Stepwise changes to a minibinder against a Mycobacteriales stress responsive protein

The target was a stress responsive protein from Mycobacteriales.

Target sequence: MYKVTSLIHTASTAPAETTSQLVGALRETAKSLNSVQALIEPTLPGVRNGGDILMHLQVEDAAHWRAIRASFDHILDGPAIDHVDEVEYVPGRSSHGSTATATVYRTLLLRVEDGTAPASIRRFEAELMRMPAFIETITAWRLSEVVATRGSTRYTHVWEQEFTDLDGLMGPYLAHPVHWAYVDKWFDPECPEIIVRDRVCHSFCNLEHNVIDVLVTEMTA

Starting binder sequence: GLSKDEIYKLGEELIEEANKLDIEDFKEVIKLLFILAFLSKSEYIYKKAVEFMDLVVDEDLDDEEKEKILKESLEKVKEIIKKNQ

Backbone model:
Amino acid sequence: MYKVTSLIHTASTAPAETTSQLVGALRETAKSLNSVQALIEPTLPGVRNGGDILMHLQVEDAAHWRAIRASFDHILDGPAIDHVDEVEYVPGRSSHGSTATATVYRTLLLRVEDGTAPASIRRFEAELMRMPAFIETITAWRLSEVVATRGSTRYTHVWEQEFTDLDGLMGPYLAHPVHWAYVDKWFDPECPEIIVRDRVCHSFCNLEHNVIDVLVTEMTA
Amino acid sequence: GLSKDEIYKLGEELIEEANKLDIEDFKEVIKLLFILAFLSKSEYIYKKAVEFMDLVVDEDLDDEEKEKILKESLEKVKEIIKKNQ
């Protein structure tokens, strides 16, 4: 199983209907392809470097993605597109949190600074993955290492959550002491622990179907 | 803002009812300990908050064992808060 996340920024001169037309075209492309599962949505207000469209694809493997990527490139290389931030990854560790119904999907693309000690990277990853157990509005999460990138930044990790709703992301998650007192040190230039110095891509959209652990839950049910 | 003594007194009041708490309630205690550690600049309280997090998510102990250890450890935190008044 292989994942591709594309954060799609439309040109500032594009007509008002451009986002909905692009979403429609991308969804039709995904539906026309075998063994592709897709979440393709306009982003919600409040994203930071998160694009105008969030596209999350699940494909069989890297070879499968290489075989089908041209179908998406026809749209994404078009004049309505300003730029795309894209990561390819194999799904990492994941878990379910609360049993509440998820309505928002969130992804964070981040780069751990080159030359960071492997032990520091392991501790960062462990601390990120510990946090969701303490935040009730997180219903599922996944942390993955990036295999390949498209764009100017070589992101290293993808940190994903499903939330009960947008308020659950914008309030309880962002304001939670486990987030700002425990995890944020890795991102804070005033903290000696900082290893994520570049701007992150923080993106989120409405969720129609669960994305995290979809294959594990649906295949084993 | 609040003096160091006032911060520690609030910490004592916030965790006073710990003996009535189950594992899920200790998630709220952890939140309060991080806030208290930040306000008091206490490395000790911060490390205890992290230890409590580790224990809450531990897969080898059952909830009854976790609750016992958490309650005993929280009493020690209360005593340290008292001594710093």

All structures and changes in binding described here were computed, not measured.

The first trial made F38E/V57F in the starting binder, the initial working design. Phe38, on binder helix 2, had rested against target Trp180, and Val57, on helix 3, against target Arg130 and Phe134. With this pair included, the binder was predicted to fall far short of the working design. No reliable binding arrangement emerged. Trading an aromatic ring for a charge beside Trp180 may have been costly, but this trial alone could not separate the replacements.

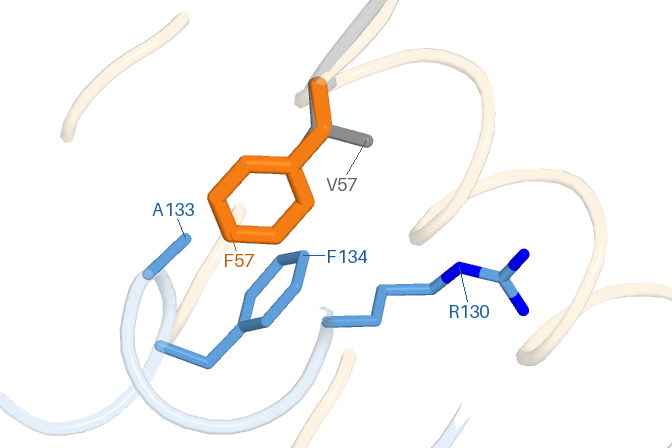
V57F overlaid on the earlier pose, with the old side chain gray, the new one orange, and target Arg130, Ala133 and Phe134 blue. Dashes in these pictures mark polar contacts in a single prediction; the text goes by what most predictions agree on, which may be fewer bonds.

The second trial tested I35L/V56L. Binder Ile35 had touched target Pro177 and Trp180, while Val56 had met target Phe134. Introducing the pair was predicted to lower binding sharply, and it was dropped. The variant could not be placed with confidence. Both positions stayed hydrophobic, which suggested that shape mattered at one or both.

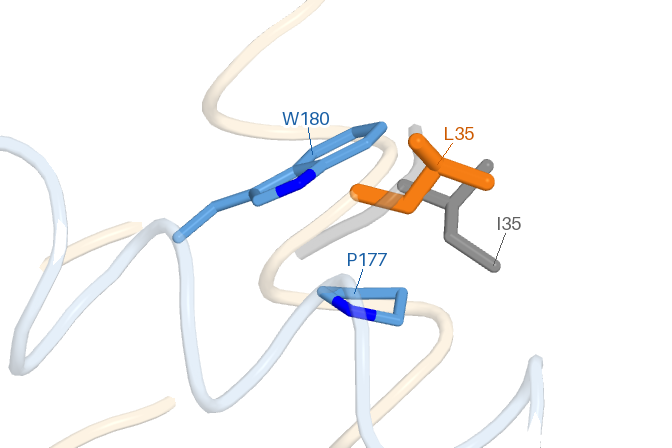
I35L beside target Pro177 and Trp180.

The third trial made M53Q/D54Y on helix 3. Met53 had nestled among target Arg130, Phe134, Val178 and Tyr182, and binder Asp54 had formed a salt bridge with that arginine. The variant was expected to bind far more weakly than the working design and was set aside. Its contacts were uncertain, but a polar amide in a largely hydrophobic site and the loss of a charge pair were both plausible costs.

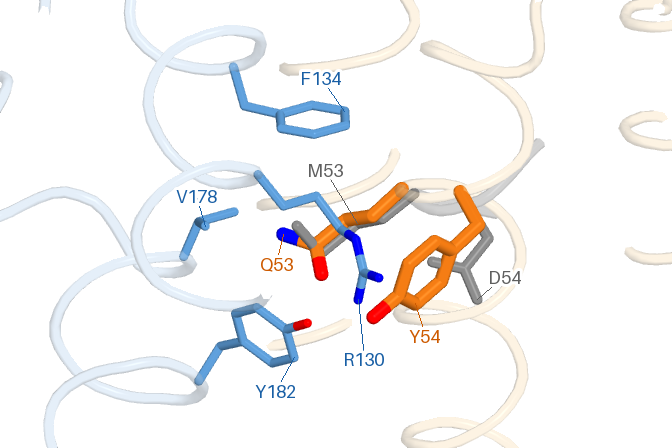
M53Q/D54Y overlaid on the earlier pose, with target Arg130, Phe134, Val178 and Tyr182.

The fourth trial brought I30A/K31Q to helix 2, where Ile30 had contacted target Phe134 and Lys31 had lain along target His176 and Pro177. Against the working design, the variant lost heavily on predicted affinity and was discarded. It had no dependable pose. Both replacements removed hydrocarbon surface, since even lysine offers a long nonpolar stem, and this may have loosened the fit.

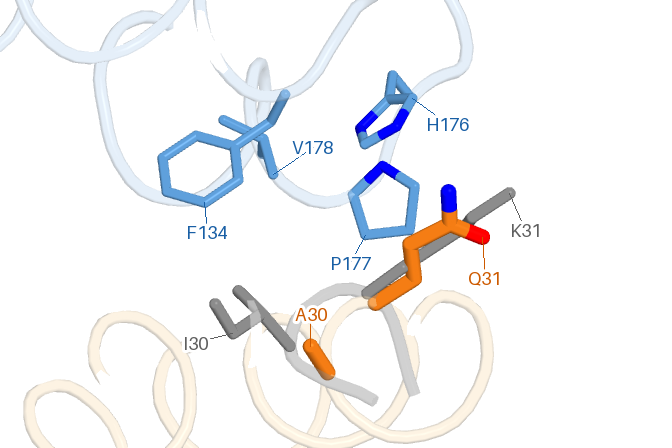
I30A/K31Q near target Phe134, His176, Pro177 and Val178.

The fifth trial tested M53L/V57I. Both old residues had touched target Arg130 and Phe134, with the methionine also reaching Val178 and Tyr182. When binding was computed, the variant bound far less strongly than the working design, which stayed in place. No trustworthy interface was found. Branched leucine may not have fitted where flexible methionine had, or isoleucine may have had an unsuitable shape for position 57.

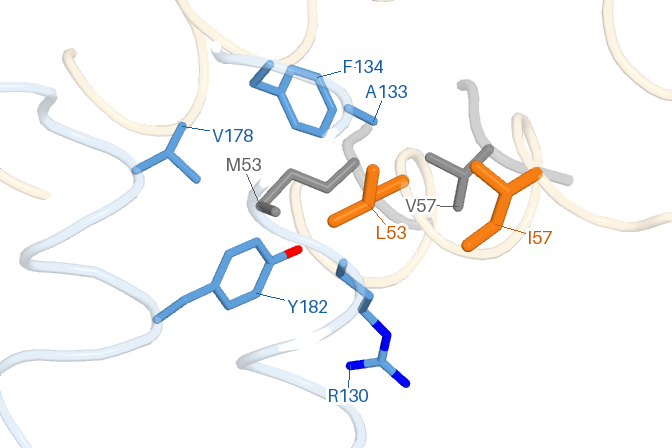
M53L/V57I with target Arg130, Ala133, Phe134, Val178 and Tyr182.

The sixth trial made D5E/V57F. Asp5, on binder helix 1, had no lasting contact with the target, while Val57 had sat against target Arg130 and Phe134. With these replacements, the binder was predicted to outbind the working design, and both were carried forward.

Glu5 also lacked a lasting contact, but Phe57 kept the valine's partners and reached target Ala133. Elsewhere, binder Tyr46, initially hydrogen bonded to target Lys185, gained a hydrogen bond to the backbone of target Ala181, and binder Asp54 added a salt bridge to target Arg123. In exchange, binder Lys27 lost its hydrogen bond to the target's Ala133 backbone, Met53 left target Val178, and Val56 left target Phe134. The broad ring of Phe57 probably suited this patch, although its effect was not isolated from D5E. In hindsight, F38E became the likelier culprit in the first trial.

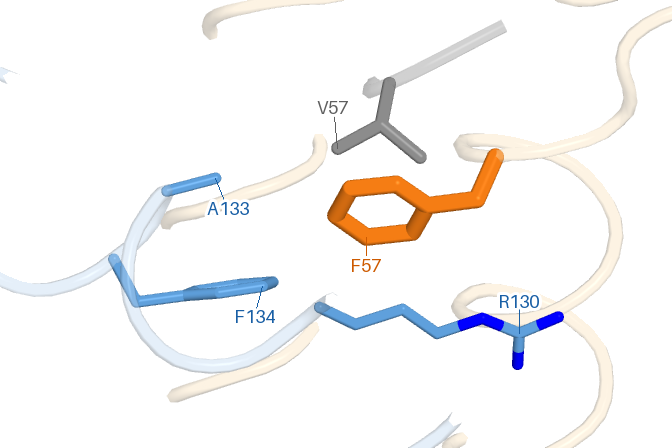
V57F beside target Arg130, Ala133 and Phe134.

The seventh trial tested I35Y/F38E. In the new working design, Ile35 touched target Pro177 and Phe38 touched target Trp180. Introducing the pair was predicted to reduce binding greatly, so it was not kept. The model could not settle on a placement. Glutamate again seemed a poor partner for tryptophan, though the bulk of Tyr35 could also have interfered.

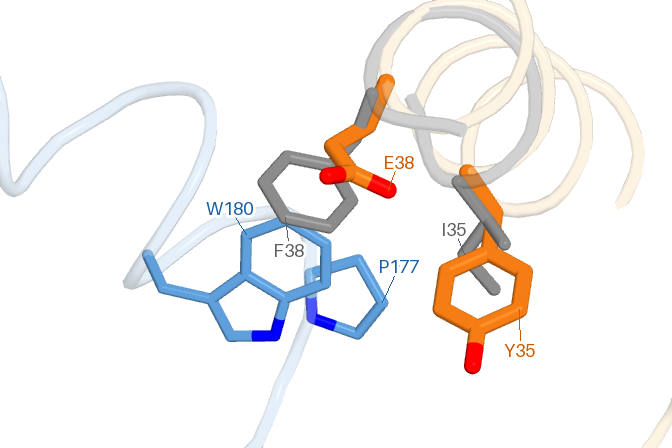
I35Y/F38E overlaid on the earlier pose, with target Pro177 and Trp180.

The eighth trial, I35N/F38L, changed the same neighbors of target Pro177 and Trp180. This variant was expected to hold the target much more weakly than the working design and was rejected. Its interface remained unresolved. No charge had been added, so a polar side chain at binder position 35 or the missing ring at 38 was a possible cause.

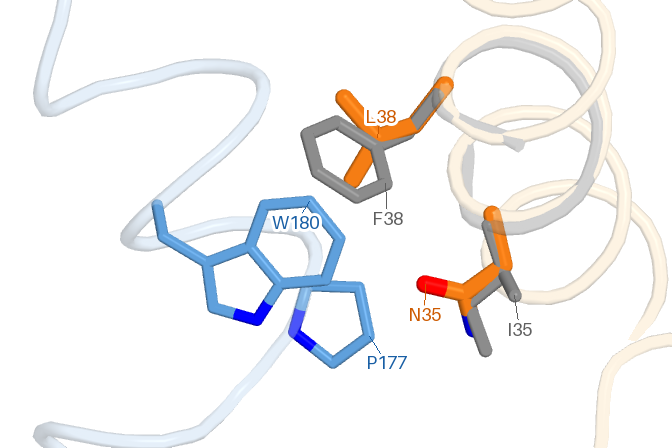
I35N/F38L superimposed on the earlier pose near target Pro177 and Trp180.

The ninth trial made F38R/F57V, replacing the binder ring that met target Trp180 and the one that covered target Arg130, Ala133 and Phe134. Against the working design, the variant lost on predicted affinity and was not adopted.

Arg38 still leaned on target Trp180, perhaps because arginine's flat, positive end suits an aromatic face better than glutamate's negative one. Val57 no longer reached target Ala133, and binder Asp54 lost its bridge to target Arg123, while the contacts that binder Lys27, Met53 and Val56 had given up in the sixth trial returned. This reversal supported Phe57 as the source of the earlier rearrangement, though Arg38 may have shared in the decline.

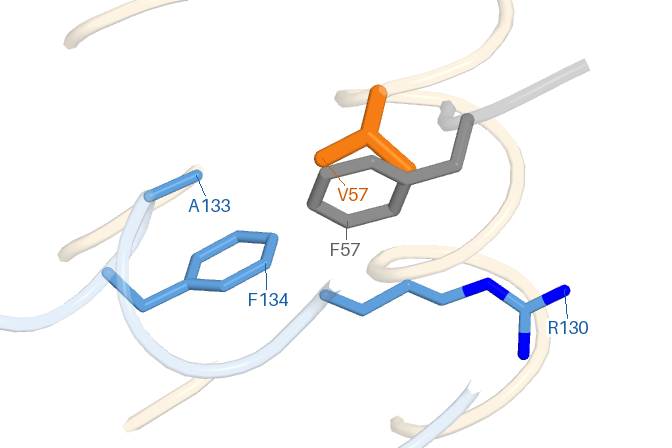
F57V beside target Arg130, Ala133 and Phe134.

The tenth trial tested F34Y/F57W. Phe34, on binder helix 2, had sat among target Val178, Ala181 and Tyr182, and Phe57 against target Arg130, Ala133 and Phe134. Carrying this pair, the binder was predicted to underperform the working design by a wide margin, and both phenylalanines stayed. No convincing complex emerged. The added hydroxyl or the larger indole ring may have lacked room.

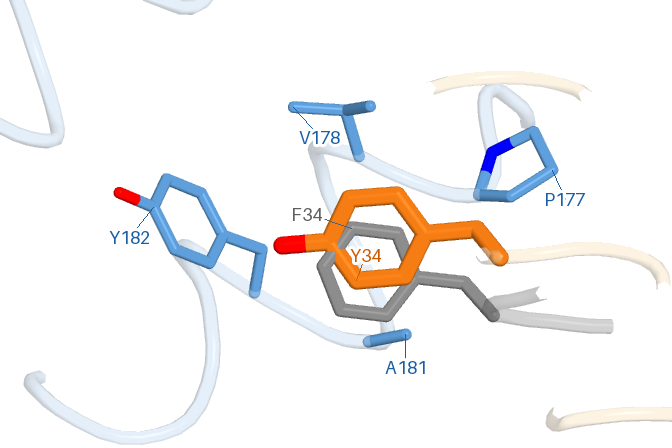
F34Y overlaid on the earlier pose, with target Pro177, Val178, Ala181 and Tyr182.

The eleventh trial made K31F/F57L. Binder Lys31 had run along target His176 and Pro177, and Phe57 had covered the patch around target Ala133. Introducing these replacements lowered computed binding steeply, and neither was kept. The new contacts could not be assigned. Leucine may have lacked the ring's reach, or a rigid ring may have fitted poorly in place of flexible lysine.

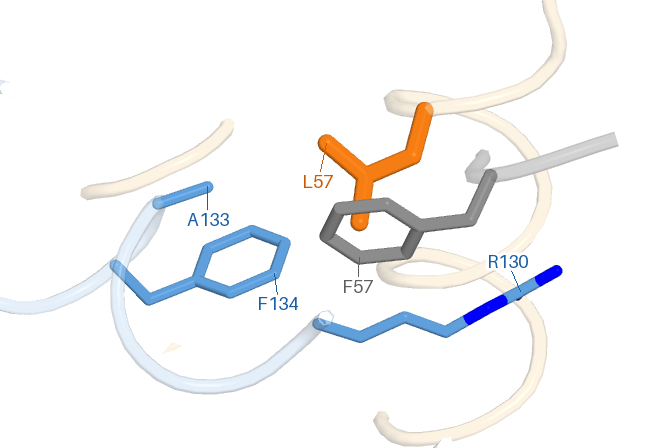
F57L beside target Arg130, Ala133 and Phe134.

The twelfth trial placed I7Y/L10K on helix 1, where neither Ile7 nor Leu10 had touched the target consistently. The variant was expected to bind more tightly than the working design and took its place. Tyr7 and Lys10 made no consistent target contact either, so the contacts did not explain the gain, and neither replacement could be credited alone.

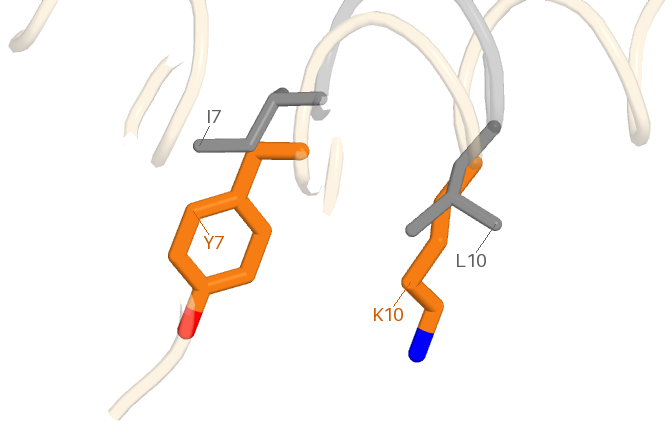
I7Y/L10K on the binder, with no target residue near enough to draw.

The thirteenth trial tested K27E/Y46H. Lys27, on helix 2, had touched target Phe134, and Tyr46, on helix 3, had hydrogen bonded to the backbone of target Ala181. The variant trailed the working design badly on predicted affinity and was dropped. Its placement was unreliable. The shorter histidine may have missed the backbone, or the charge reversal at position 27 may have been unfavorable.

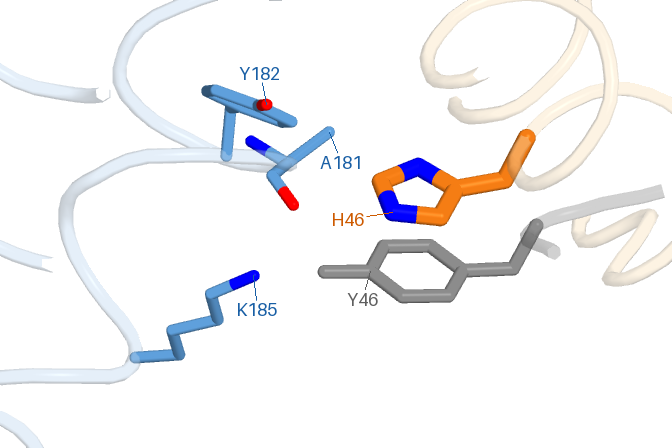
Y46H near target Ala181, Tyr182 and Lys185.

The fourteenth trial repeated I35Y/F38E, now alongside Tyr7 and Lys10. Binder Ile35 and Phe38 had still been touching target Pro177 and Trp180, respectively. In the computed assessment, the variant bound much less strongly than the working design and was discarded. Again no clear pose emerged, suggesting that the helix 1 changes could not compensate for disturbing this patch.

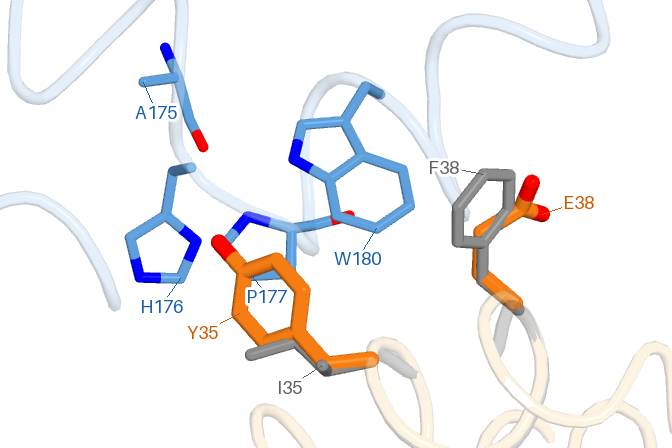
I35Y/F38E overlaid on the earlier pose, with target Ala175, His176, Pro177 and Trp180.

The fifteenth trial, M53F/F57M, swapped two binder side chains. Both had contacted target Arg130 and Phe134, with Met53 also meeting target Tyr182 and Phe57 target Ala133. With the swap included, the binder was predicted to lag far behind the working design, which was retained. The complex was poorly defined. Since the composition was unchanged, the location of the ring and the flexible chain apparently mattered more than overall hydrophobicity.

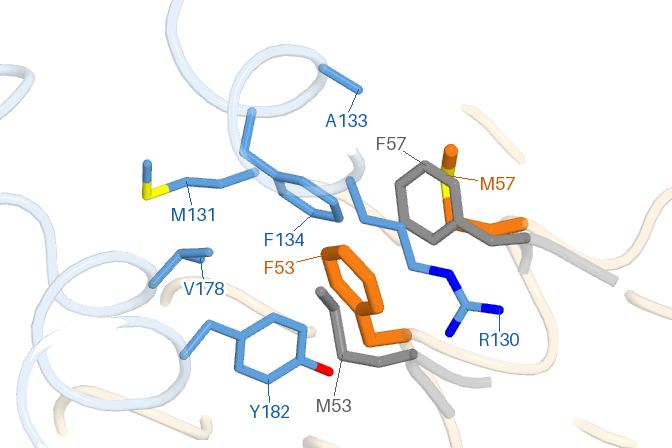
M53F/F57M with target Arg130, Met131, Ala133, Phe134, Val178 and Tyr182.

The sixteenth trial made F34A/D54I. Binder Phe34 had pressed against target Val178, Ala181 and Tyr182, and Asp54 had paired with target Arg123 and Arg130. Introducing the pair was predicted to weaken binding severely, and it was rejected. No reliable pose was obtained. Alanine probably left a gap, and isoleucine could not form salt bridges, so either might have accounted for the loss.

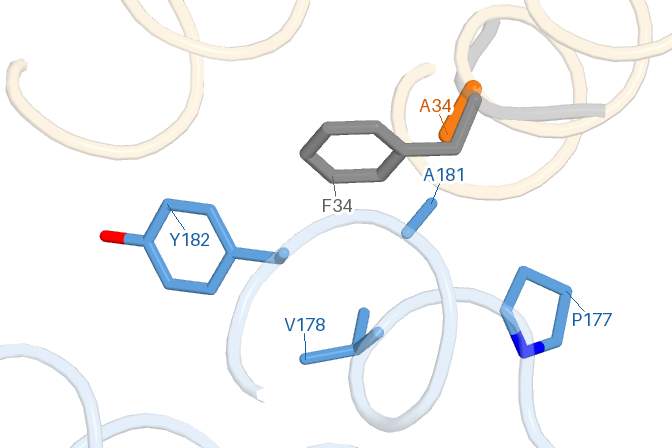
F34A overlaid on the earlier pose, with target Pro177, Val178, Ala181 and Tyr182.

The best design overall came from the twelfth trial and carried D5E/I7Y/L10K/V57F. It was predicted to bind far better than the starting binder, with a confidently modelled interface.

Final binder sequence: GLSKEEYYKKGEELIEEANKLDIEDFKEVIKLLFILAFLSKSEYIYKKAVEFMDLVFDEDLDDEEKEKILKESLEKVKEIIKKNQ

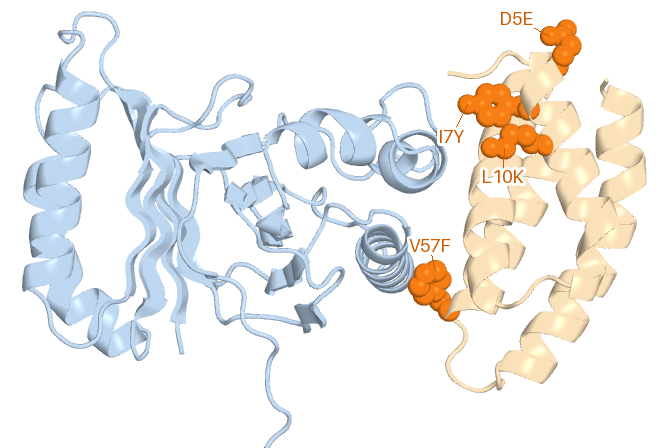
The whole final complex, with the target pale blue, the binder pale orange and the side chains of D5E/I7Y/L10K/V57F as orange spheres.

The predictions favored a closely fitted, largely hydrophobic face on binder helices 2 and 3. On helix 2, this meant Lys27 and Ile30 against target Phe134, Lys31 and Ile35 against target Pro177, Phe34 among target Val178, Ala181 and Tyr182, and Phe38 on target Trp180. On helix 3, it meant Val50 and flexible Met53 beside target Tyr182, and a phenyl ring at position 57 across target Arg130, Ala133 and Phe134. Polar support came from acidic Asp54, facing target Arg123 and Arg130, and from Tyr46, bonded to the target backbone.

The predictions disfavored variants that put glutamate beside target Trp180, removed the acid at binder position 54, or reshaped the other hydrophobic contacts, even conservatively. Because replacements came in pairs, these preferences remained inferences about individual positions. Overall, the modelled target favored phenylalanine at binder position 57 with the rest of the contact face preserved, while leaving room for change on helix 1.